Antibody recognition of a DUF4440 domain-containing protein

The target is a DUF4440 domain-containing protein from Sorangium cellulosum: MKALTTTDFLIYENGKILNNDSLIDIISGSPYTKVTYSFENFTINVDNNSGSIRYSNHGEFVKDDASVITRDWLESATFKKVGDEWKLDFIHSTVKK

The starting antibody Fv, numbered sequentially along each chain: VH: QVQLVQSGAEVKKPGASVKVSCKASGYNFTSSDLSWVRQAPGQGLEWMGVIFPGGLTNYAQKLQGRVTMTTDTSTSTAYMELRSLRSDDTAVYYCARERWWSFDVWGQGTTVTVSS VL: DIQMTQSPSSLSASVGDRVTITCRASEDILDYLSWYQQKPGKAPKLLIYAAFFLKTGVPSRFSGSGSGTDFTLTISSLQPEDFATYYCQQADEGYTFGQGTKLEIK

Predicted starting complex, target first:
């Protein structure tokens, strides 16, 4: 189960709002043959019941002709404790140009 | 098959409001954004705004304050209301589903004529 | 706002011609660019998304290329049904259409 997120999970990306169903639709309808993400430059703050992270995200997208497009994002996320599990609550992502 | 079917043509006077409906079928209505795009006679396409699956909206700045976009998920229907109509609001109004940052399915269009 | 400028605004061509339409963004939009075909009295029809990918059912004579600020739609051998108005559209920040390119029969 993709139970890594809260029931109210959202992503804000470049003025778009995505939910879990939107994400699943994007992934399943992807025209790229391979997508790879790498994350770095973390800043993490955690309290008893909630936390936040900020990081850089680098993506590599392989087309059907084997050429590669890269994208970079600056992202932040919040997560909160639900029962004894930590779940992702919100991501804000902007394209780094 | 995925379809967007819009309500019929409207004739309005300046100062009135219009509400156009867009009924979706053939896909999970709650998984995709829906935008409204209009086209004045002889002119190009103008994006008006988007409603996201959760009901939040983002409107073109030009229309902020005059437009409201809503959905009824129980009927898979989207609505666009434009208030304080002016003659330059005369246009064909389209709803369009967004996938992969593009509008892959369009309604047939609704002609709105604003005449004094 | 990101402005999209198409060139030419109109052109005349014959069946069998190779046609090229360009679209220029005022800012780097990566590959968040799509192309639409619109015939009179009809809704626009998506041809190409992500600058490059052909929508299912669109003839292979249509192709898209470019990234960043400069994009091209090419029709390799023009057919009678291709006479229409073509629009590009960016989706990097909000949505903006180009002003259109009318392709007419010569």
């Amino acid at each position: 189960m993709k139970a890594l997120t809260t029931t109210d999970f959202l992503i804000y990306e470049n003025g778009k709002i995505l939910n879990n169903d939107s994400l699943i639709d994007i992934i399943s309808g992807s025209p790229y043959t391979k997508v790879t993400y790498s994350f770095e430059n973390f800043t993490i703050n955690v309290d008893n019941n909630s936390g936040s992270i900020r990081y850089s995200n680098h993506g590599e997208f392989v087309k059907d002709d084997a050429s590669v497009i890269t994208r970079d994002w600056l992202e932040s996320a919040t997560f909160k404790k639900v029962g004894d599990e930590w779940k992702l609550d919100f991501i804000h992502s902007t394209v780094k140009k | 098959q995925v379809q967007l079917v819009q309500s019929g043509a409207e004739v309005k006077k300046p100062g009135a409001s219009v509400k156009v409906s867009c009924k979706a079928s053939g896909y999970n209505f709650t998984s995709s954004d829906l935008s409204w795009v209009r086209q004045a006679p002889g002119q190009g396409l103008e994006w008006m705004g988007v409603i996201f699956p959760g009901g939040l909206t983002n409107y073109a700045q030009k229309l902020q304050g005059r437009v409201t976009m809503t959905t009824d998920t129980s009927t898979s229907t989207a609505y666009m209301e434009l208030r304080s109509l002016r003659s330059d609001d005369t246009a064909v109004y389209y709803c369009a589903r967004e996938r992969w940052w593009s509008f892959d399915v369009w309604g047939q269009g609704t002609t709105v004529t604003v005449s004094s | 706002d990101i402005q999209m400028t198409q060139s030419p605004s109109s052109l005349s061509a014959s069946v069998g011609d190779r046609v090229t339409i360009t679209c220029r963004a005022s800012e780097d939009i990566l590959d968040y660019l799509s192309w639409y075909q619109q015939k009179p009295g009809k809704a626009p029809k998506l041809l190409i998304y992500a600058a490059f990918f052909l929508k299912t059912g669109v003839p292979s004579r249509f192709s898209g290329s470019g990234s960043g600020t400069d994009f091209t739609l090419t029709i390799s051998s023009l057919q009678p049904e291709d006479f229409a108005t073509y629009y590009c559209q960016q989706a990097d920040e909000g949505y903006t259409f180009g002003q259109g390119t009318k392709l007419e029969i010569k």

All structures and binding effects described here are computed predictions, and none is a laboratory measurement.

The variant VH Phe52→Leu/VH Trp100→Ser/VL Leu30→Tyr/VL Asp92→Asn shows a large predicted loss in affinity against the starting design, the first template. It has no reliable pose, so the cause cannot be traced. In the template, VH Trp100 lies along the target's Ile26 and Gly29 to Tyr32, a surface that serine could hardly cover. (Residues without a VH or VL label belong to the target.)

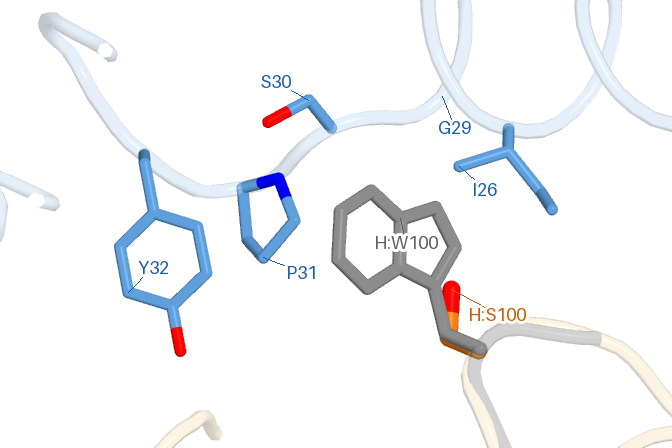
VH Trp100→Ser laid onto the template's pose near Ile26 and Gly29 to Tyr32, with the old side chain gray, the new one orange and target residues blue. The close-ups each come from a single predicted structure, whose polar contacts are dashed; only those that persist from model to model count as bonds in the text.

The VH Trp101→Tyr edit seems to do little for predicted binding. Tyrosine keeps the packing on Lys16 and adds a hydrogen bond to Glu13, while VL Phe52 loses touch with Lys63. Either aromatic ring appears adequate, and tryptophan stays.

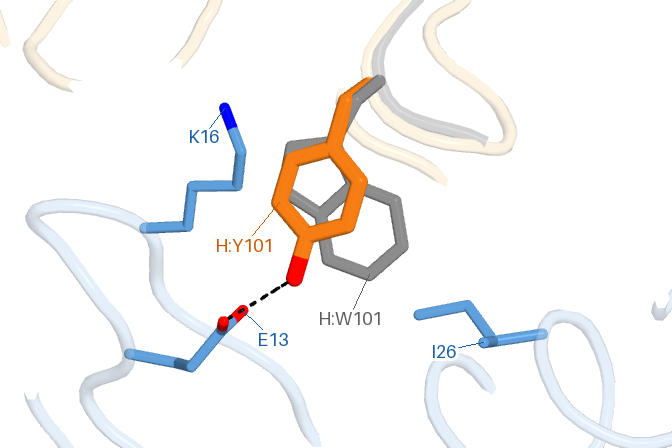
VH Trp101→Tyr with the target's Glu13, Lys16 and Ile26.

Relative to the template, VH Phe52→Leu makes the modelled interaction much stronger. Phenylalanine rests on Lys16 and Ile17, whereas leucine rests on Ile17 and Leu18. VH Ser32 gains a hydrogen bond to Asp25, VH Asp33 meets Ser22, and the VH Pro53 backbone bonds to Asn19. The smaller side chain probably lets the loops settle into a better fit, outweighing the lost salt bridges from VH Asp33 and VH Glu98 to Lys16. This variant becomes the template.

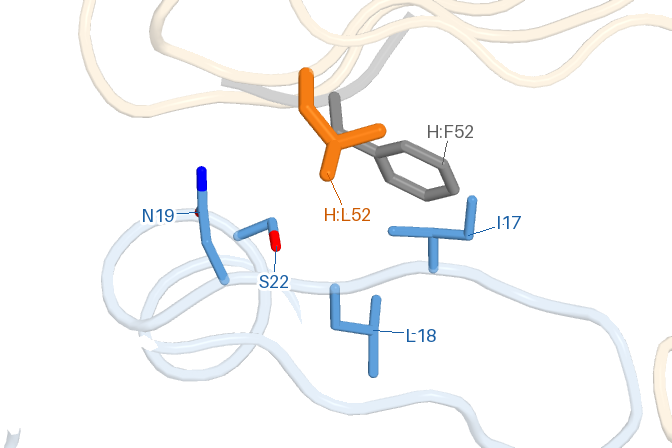
VH Phe52→Leu, with the old binder laid onto the new pose, beside the target's Ile17, Leu18, Asn19 and Ser22.

With VH Leu52→Phe/VL Leu30→Tyr/VL Ala91→Glu/VL Asp92→Asn, predicted binding deteriorates. The ring returns to Lys16 and Ile17, and the new contacts with Asp25, Ser22 and Asn19 disappear. VL Glu91 forms a salt bridge with Lys16, but VL Asn92 gives up one with Lys97. Restoring phenylalanine plausibly contributes to the loss, and the template stands.

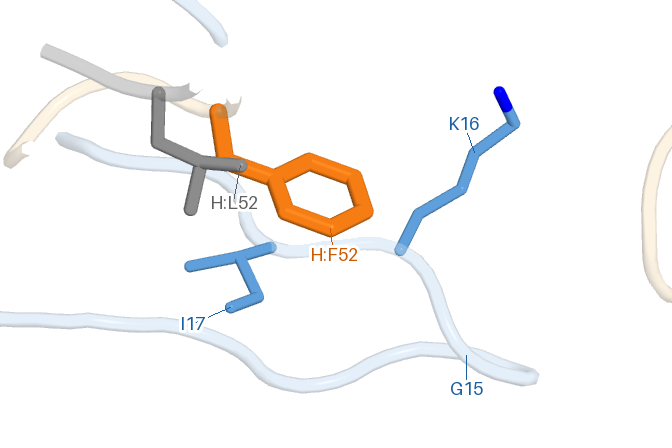
VH Leu52→Phe, with the old binder laid onto the new pose, beside the target's Gly15, Lys16 and Ile17.

For VH Asn58→Gln, the calculation suggests no real difference. The longer amide keeps the hydrogen bond to the Gly15 backbone, adds one to the Ile17 backbone and extends its packing to Lys16. These extra contacts bring no evident benefit, and the edit is set aside.

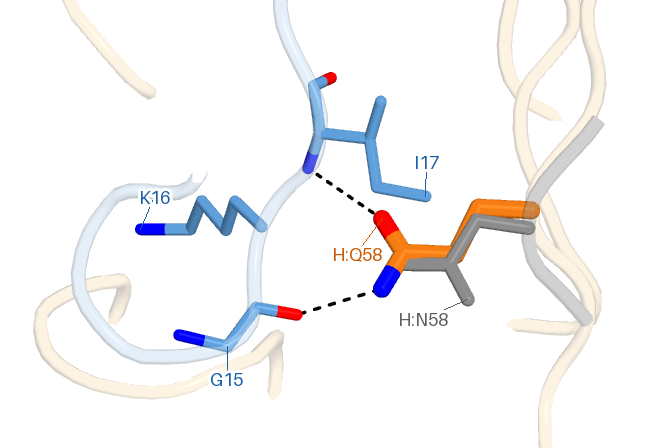
VH Asn58→Gln with the target's Gly15, Lys16 and Ile17.

Variant VL Asp92→Leu gives a computed gain in affinity. Aspartate makes hydrogen bonds to Asn14 and Lys16 and a salt bridge with Lys97; leucine trades them all for packing on Val95. Polar groups must shed water to pair up, so those bonds may be worth less than covering a hydrophobic side chain. The edit enters the template.

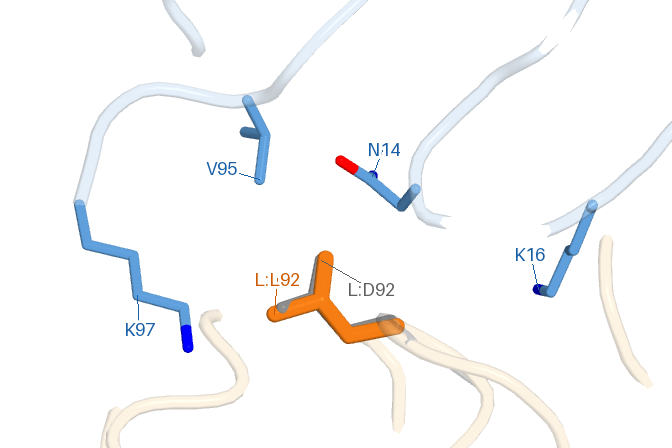
VL Asp92→Leu with the target's Asn14, Lys16, Val95 and Lys97.

The combination VH Asp33→Ser/VH Leu52→Ile/VL Ala91→Trp/VL Leu92→Asn seems to hurt predicted binding. VH Ile52 keeps leucine's partners, and VL Trp91 offers only the existing backbone bond to Lys16. VH Ser33 merely grazes Ser22, while VL Asn92 exchanges the Val95 packing for backbone bonds to Asn14 and Lys16. That exchange is a plausible cost, though it is not isolated. The template is kept.

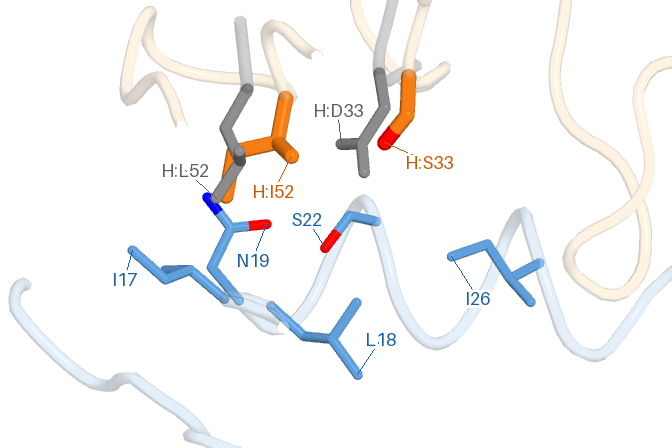
VH Leu52→Ile and VH Asp33→Ser with the target's Ile17, Leu18, Asn19, Ser22 and Ile26.

Against the template, VH Ser32→Gly/VH Leu52→Val/VL Leu30→Arg/VL Tyr95→Arg makes the modelled interaction much weaker. VH Gly32 lacks the hydroxyl that bonds to Asp25, and the short VH Val52 holds Ile17 but misses Leu18 and Asn19. Where VL Tyr95 packed on Lys16, arginine sets one positive charge beside another. Lost contact and repulsion may both contribute, and the variant is dropped.

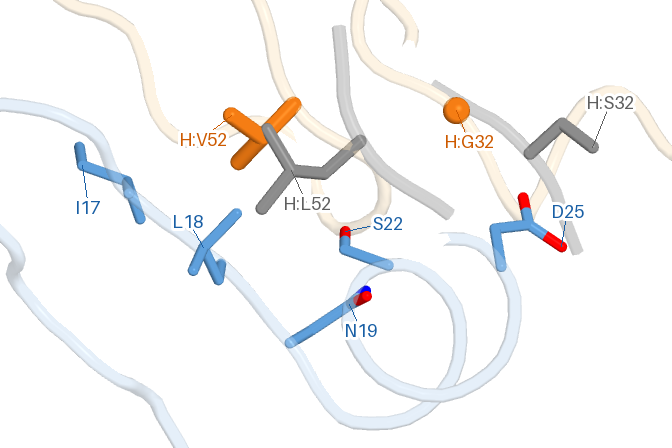
VH Leu52→Val and VH Ser32→Gly with the target's Ile17, Leu18, Asn19, Ser22 and Asp25.

With VH Arg99→Lys, predicted binding holds steady. Lysine reproduces the salt bridge with Asp25, the hydrogen bonds to Ser28 and the Asp25 backbone, and the packing on Gly29. A long, positively charged side chain appears sufficient, and arginine remains.

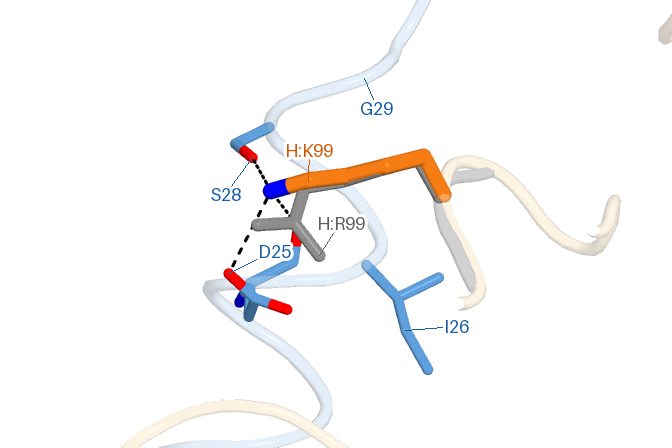
VH Arg99→Lys with the target's Asp25, Ile26, Ser28 and Gly29.

For VH Leu56→Phe/VL Asp28→Tyr/VL Tyr32→Phe/VL Phe53→Trp, the prediction is a large loss in affinity. VH Phe56 still touches Leu10, VL Phe32 still lies on Arg71, and VL Trp53 extends its contacts to Asp64. However, VL Tyr28 loses aspartate's hold on Lys97, and VH contacts with Asp21 and Gly29 lapse. The added bulk may unsettle the fit, and none of these edits is kept.

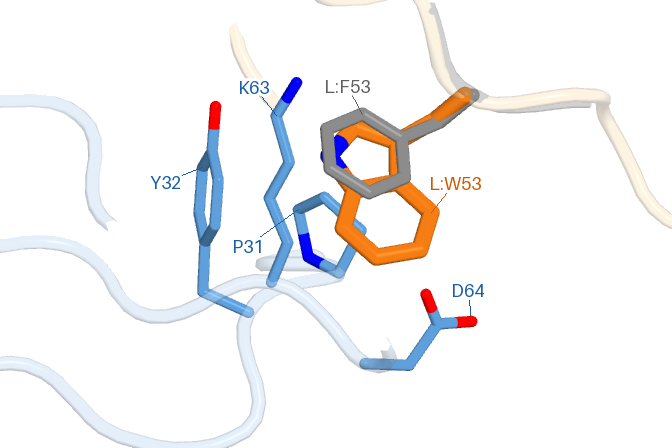
VL Phe53→Trp with the target's Pro31, Tyr32, Lys63 and Asp64.

Variant VL Leu92→Val shows a computed loss in affinity. Valine no longer packs on Val95, and its backbone bonds to Asn14 and Lys16 instead, as with aspartate at this position. Hydrophobicity alone appears insufficient without leucine's reach, so leucine stays.

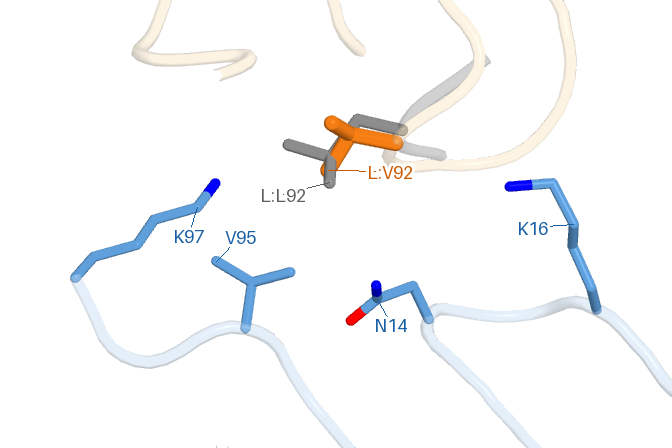
VL Leu92→Val with the target's Asn14, Lys16, Val95 and Lys97.

The combination VH Asp33→Ala/VH Leu56→Ile/VH Asn58→Gln/VL Phe52→Thr seems to help predicted binding. VH Gln58 again bonds to the Gly15 and Ile17 backbone, although that edit alone was neutral. The other edits loosen contacts: VH Ala33 with Ser22, VH Ile56 with Leu10, and VL Thr52 with Lys63 and Ile69. Removing an unpaired charge at VH 33 could help, but the contacts do not explain the gain. All four edits pass into the template.

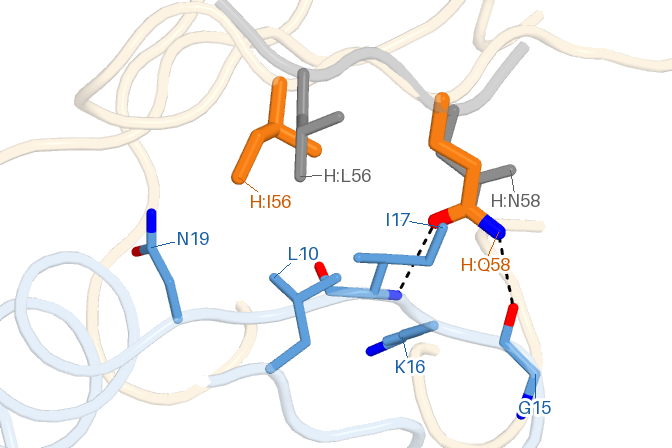
VH Asn58→Gln and VH Leu56→Ile with the target's Leu10, Gly15, Lys16, Ile17 and Asn19.

Relative to this template, VH Ser32→Asn/VH Glu98→Tyr/VL Asp28→Tyr/VL Tyr32→Asn makes the modelled interaction much weaker. VH Asn32 still bonds to Asp25, VH Tyr98 still touches Ile26, and VL Tyr28 packs on Lys97 without the former backbone bond. VL Asn32 loses both the packing and the hydrogen bond that tyrosine makes with Arg71, and VH Arg99 loses its salt bridge with Asp25. Weakening both sites may explain the result, and the variant is discarded.

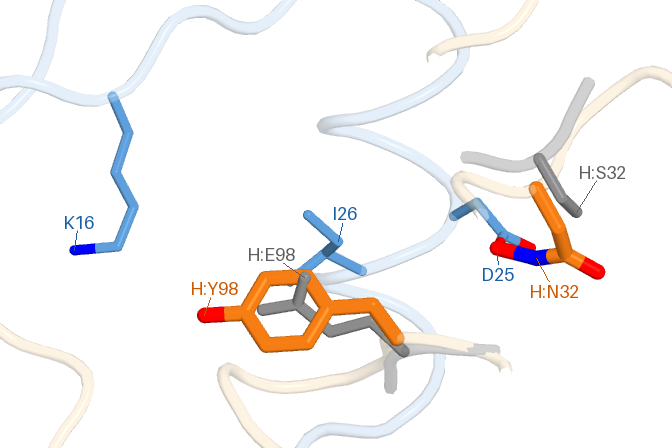
VH Glu98→Tyr and VH Ser32→Asn with the target's Lys16, Asp25 and Ile26.

With VL Ala91→Ser, computed binding is essentially unchanged. The bond to Lys16 comes from the backbone in both cases, which probably leaves the hydroxyl little to add. Alanine is retained.

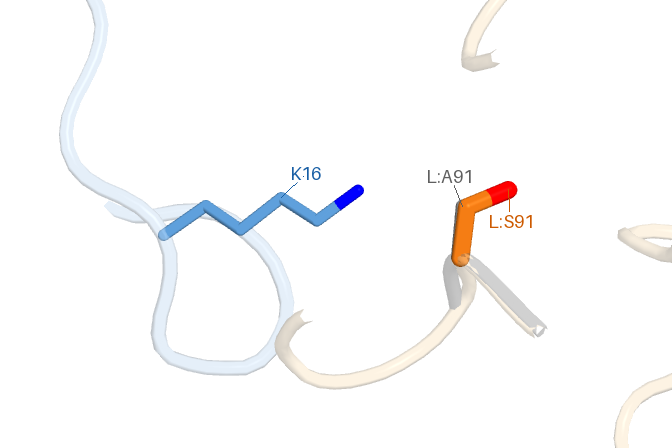
VL Ala91→Ser with the target's Lys16.

For VL Tyr49→Phe, the model points to no real difference. This framework residue packs on Pro31 with either ring, so its hydroxyl appears dispensable. The template keeps tyrosine.

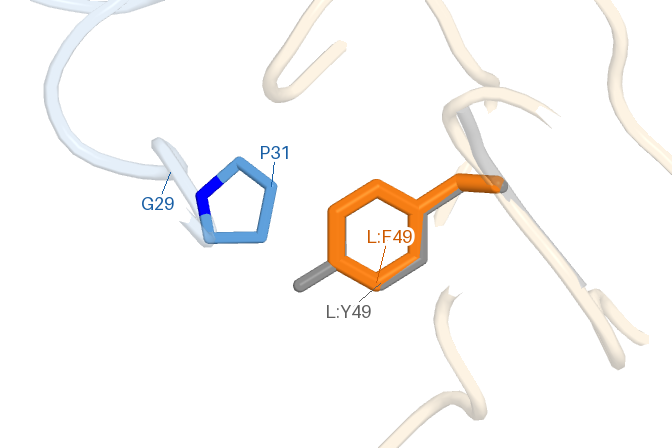
VL Tyr49→Phe with the target's Gly29 and Pro31.

Variant VH Trp100→Ser gives a predicted loss in affinity. Tryptophan covers Ile27, Gly29 to Tyr32 and Phe61, and its backbone bonds to that of Ile26. Serine offers only hydrogen bonds to the Gly29 and Ser30 backbone, and the neighbouring VH Glu98 and VH Arg99 lose packing too. Small polar contacts apparently cannot replace the broad indole surface, and tryptophan stays.

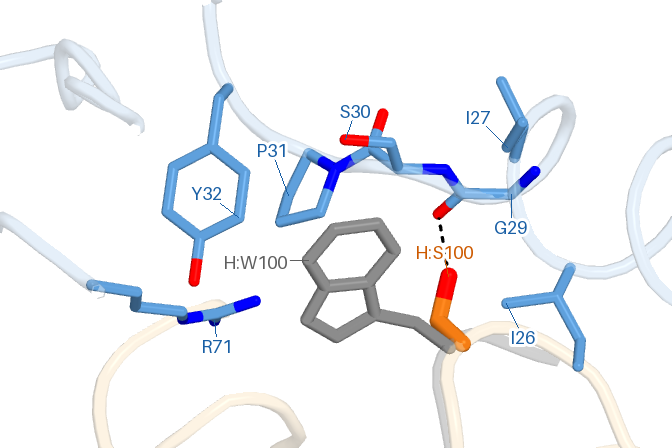
VH Trp100→Ser with the target's Ile26, Ile27, Gly29 to Tyr32 and Arg71.

The combination VH Ser32→Leu/VL Thr52→Val/VL Gly94→Asp/VL Tyr95→Gly seems to hurt predicted binding. VH Leu32 cannot make serine's hydrogen bond to Asp25, VL Gly95 has no ring to lay on Lys16, and VL Glu93 loses its salt bridge with Lys97. VL Val52 and VL Asp94 remain at the margins and apparently offer no compensation. The template is unchanged.

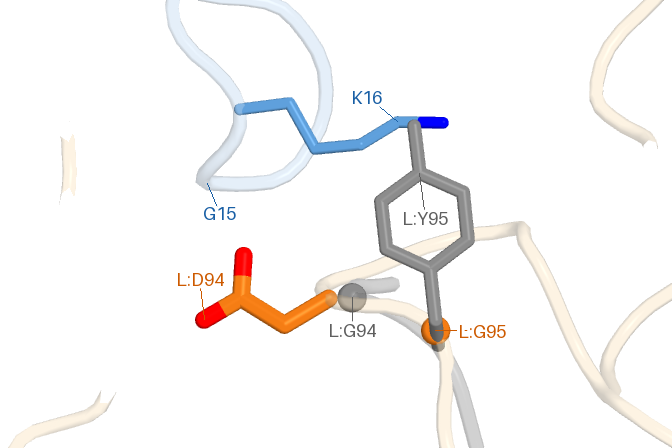
VL Gly94→Asp and VL Tyr95→Gly with the target's Gly15 and Lys16.

The best design overall carries VH Asp33→Ala/VH Phe52→Leu/VH Leu56→Ile/VH Asn58→Gln/VL Phe52→Thr/VL Asp92→Leu. It has a confidently modelled interface and is predicted to bind far better than the starting design.

Its sequence is: VH: QVQLVQSGAEVKKPGASVKVSCKASGYNFTSSALSWVRQAPGQGLEWMGVILPGGITQYAQKLQGRVTMTTDTSTSTAYMELRSLRSDDTAVYYCARERWWSFDVWGQGTTVTVSS VL: DIQMTQSPSSLSASVGDRVTITCRASEDILDYLSWYQQKPGKAPKLLIYAATFLKTGVPSRFSGSGSGTDFTLTISSLQPEDFATYYCQQALEGYTFGQGTKLEIK

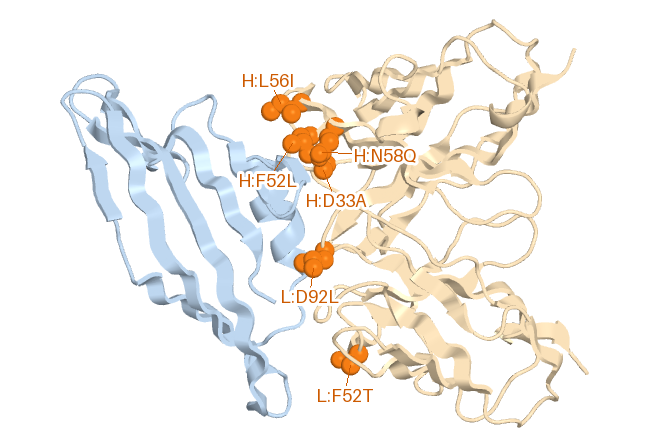
The whole final complex, with the target pale blue, the binder pale orange and side chains that differ from the start as orange spheres.

Against this target, the predictions favor hydrophobic side chains of the appropriate size at three positions, each tested by a single edit. These are leucine at VH 52 against Ile17 to Asn19, leucine at VL 92 against Val95, and tryptophan at VH 100 across Ile27, Gly29 to Tyr32 and Phe61.

Around them, the favored design meets Asp25 with VH Ser32 and a positive residue at VH 99, either arginine or lysine. VL Asp31 and VL Tyr32 hold Arg71, VL Glu27, VL Asp28 and VL Glu93 surround Lys97, and VL Tyr95 lies on Lys16. The evidence for these is weaker, since apart from VH 99 they are edited only in groups or not at all. Conservative edits are tolerated at VH 58, VH 101, VL 49 and VL 91.

The predictions disfavor phenylalanine at VH 52, a short or polar residue at VL 92, and serine at VH 100. Less certainly, they disfavor tyrosine at VL 28, loss of the ring at VL 32 or VL 95, and a positive charge beside Lys16. Extra hydrogen bonds alone are a poor guide, as both single edits that improve predicted binding give up salt bridges and make new hydrophobic contacts.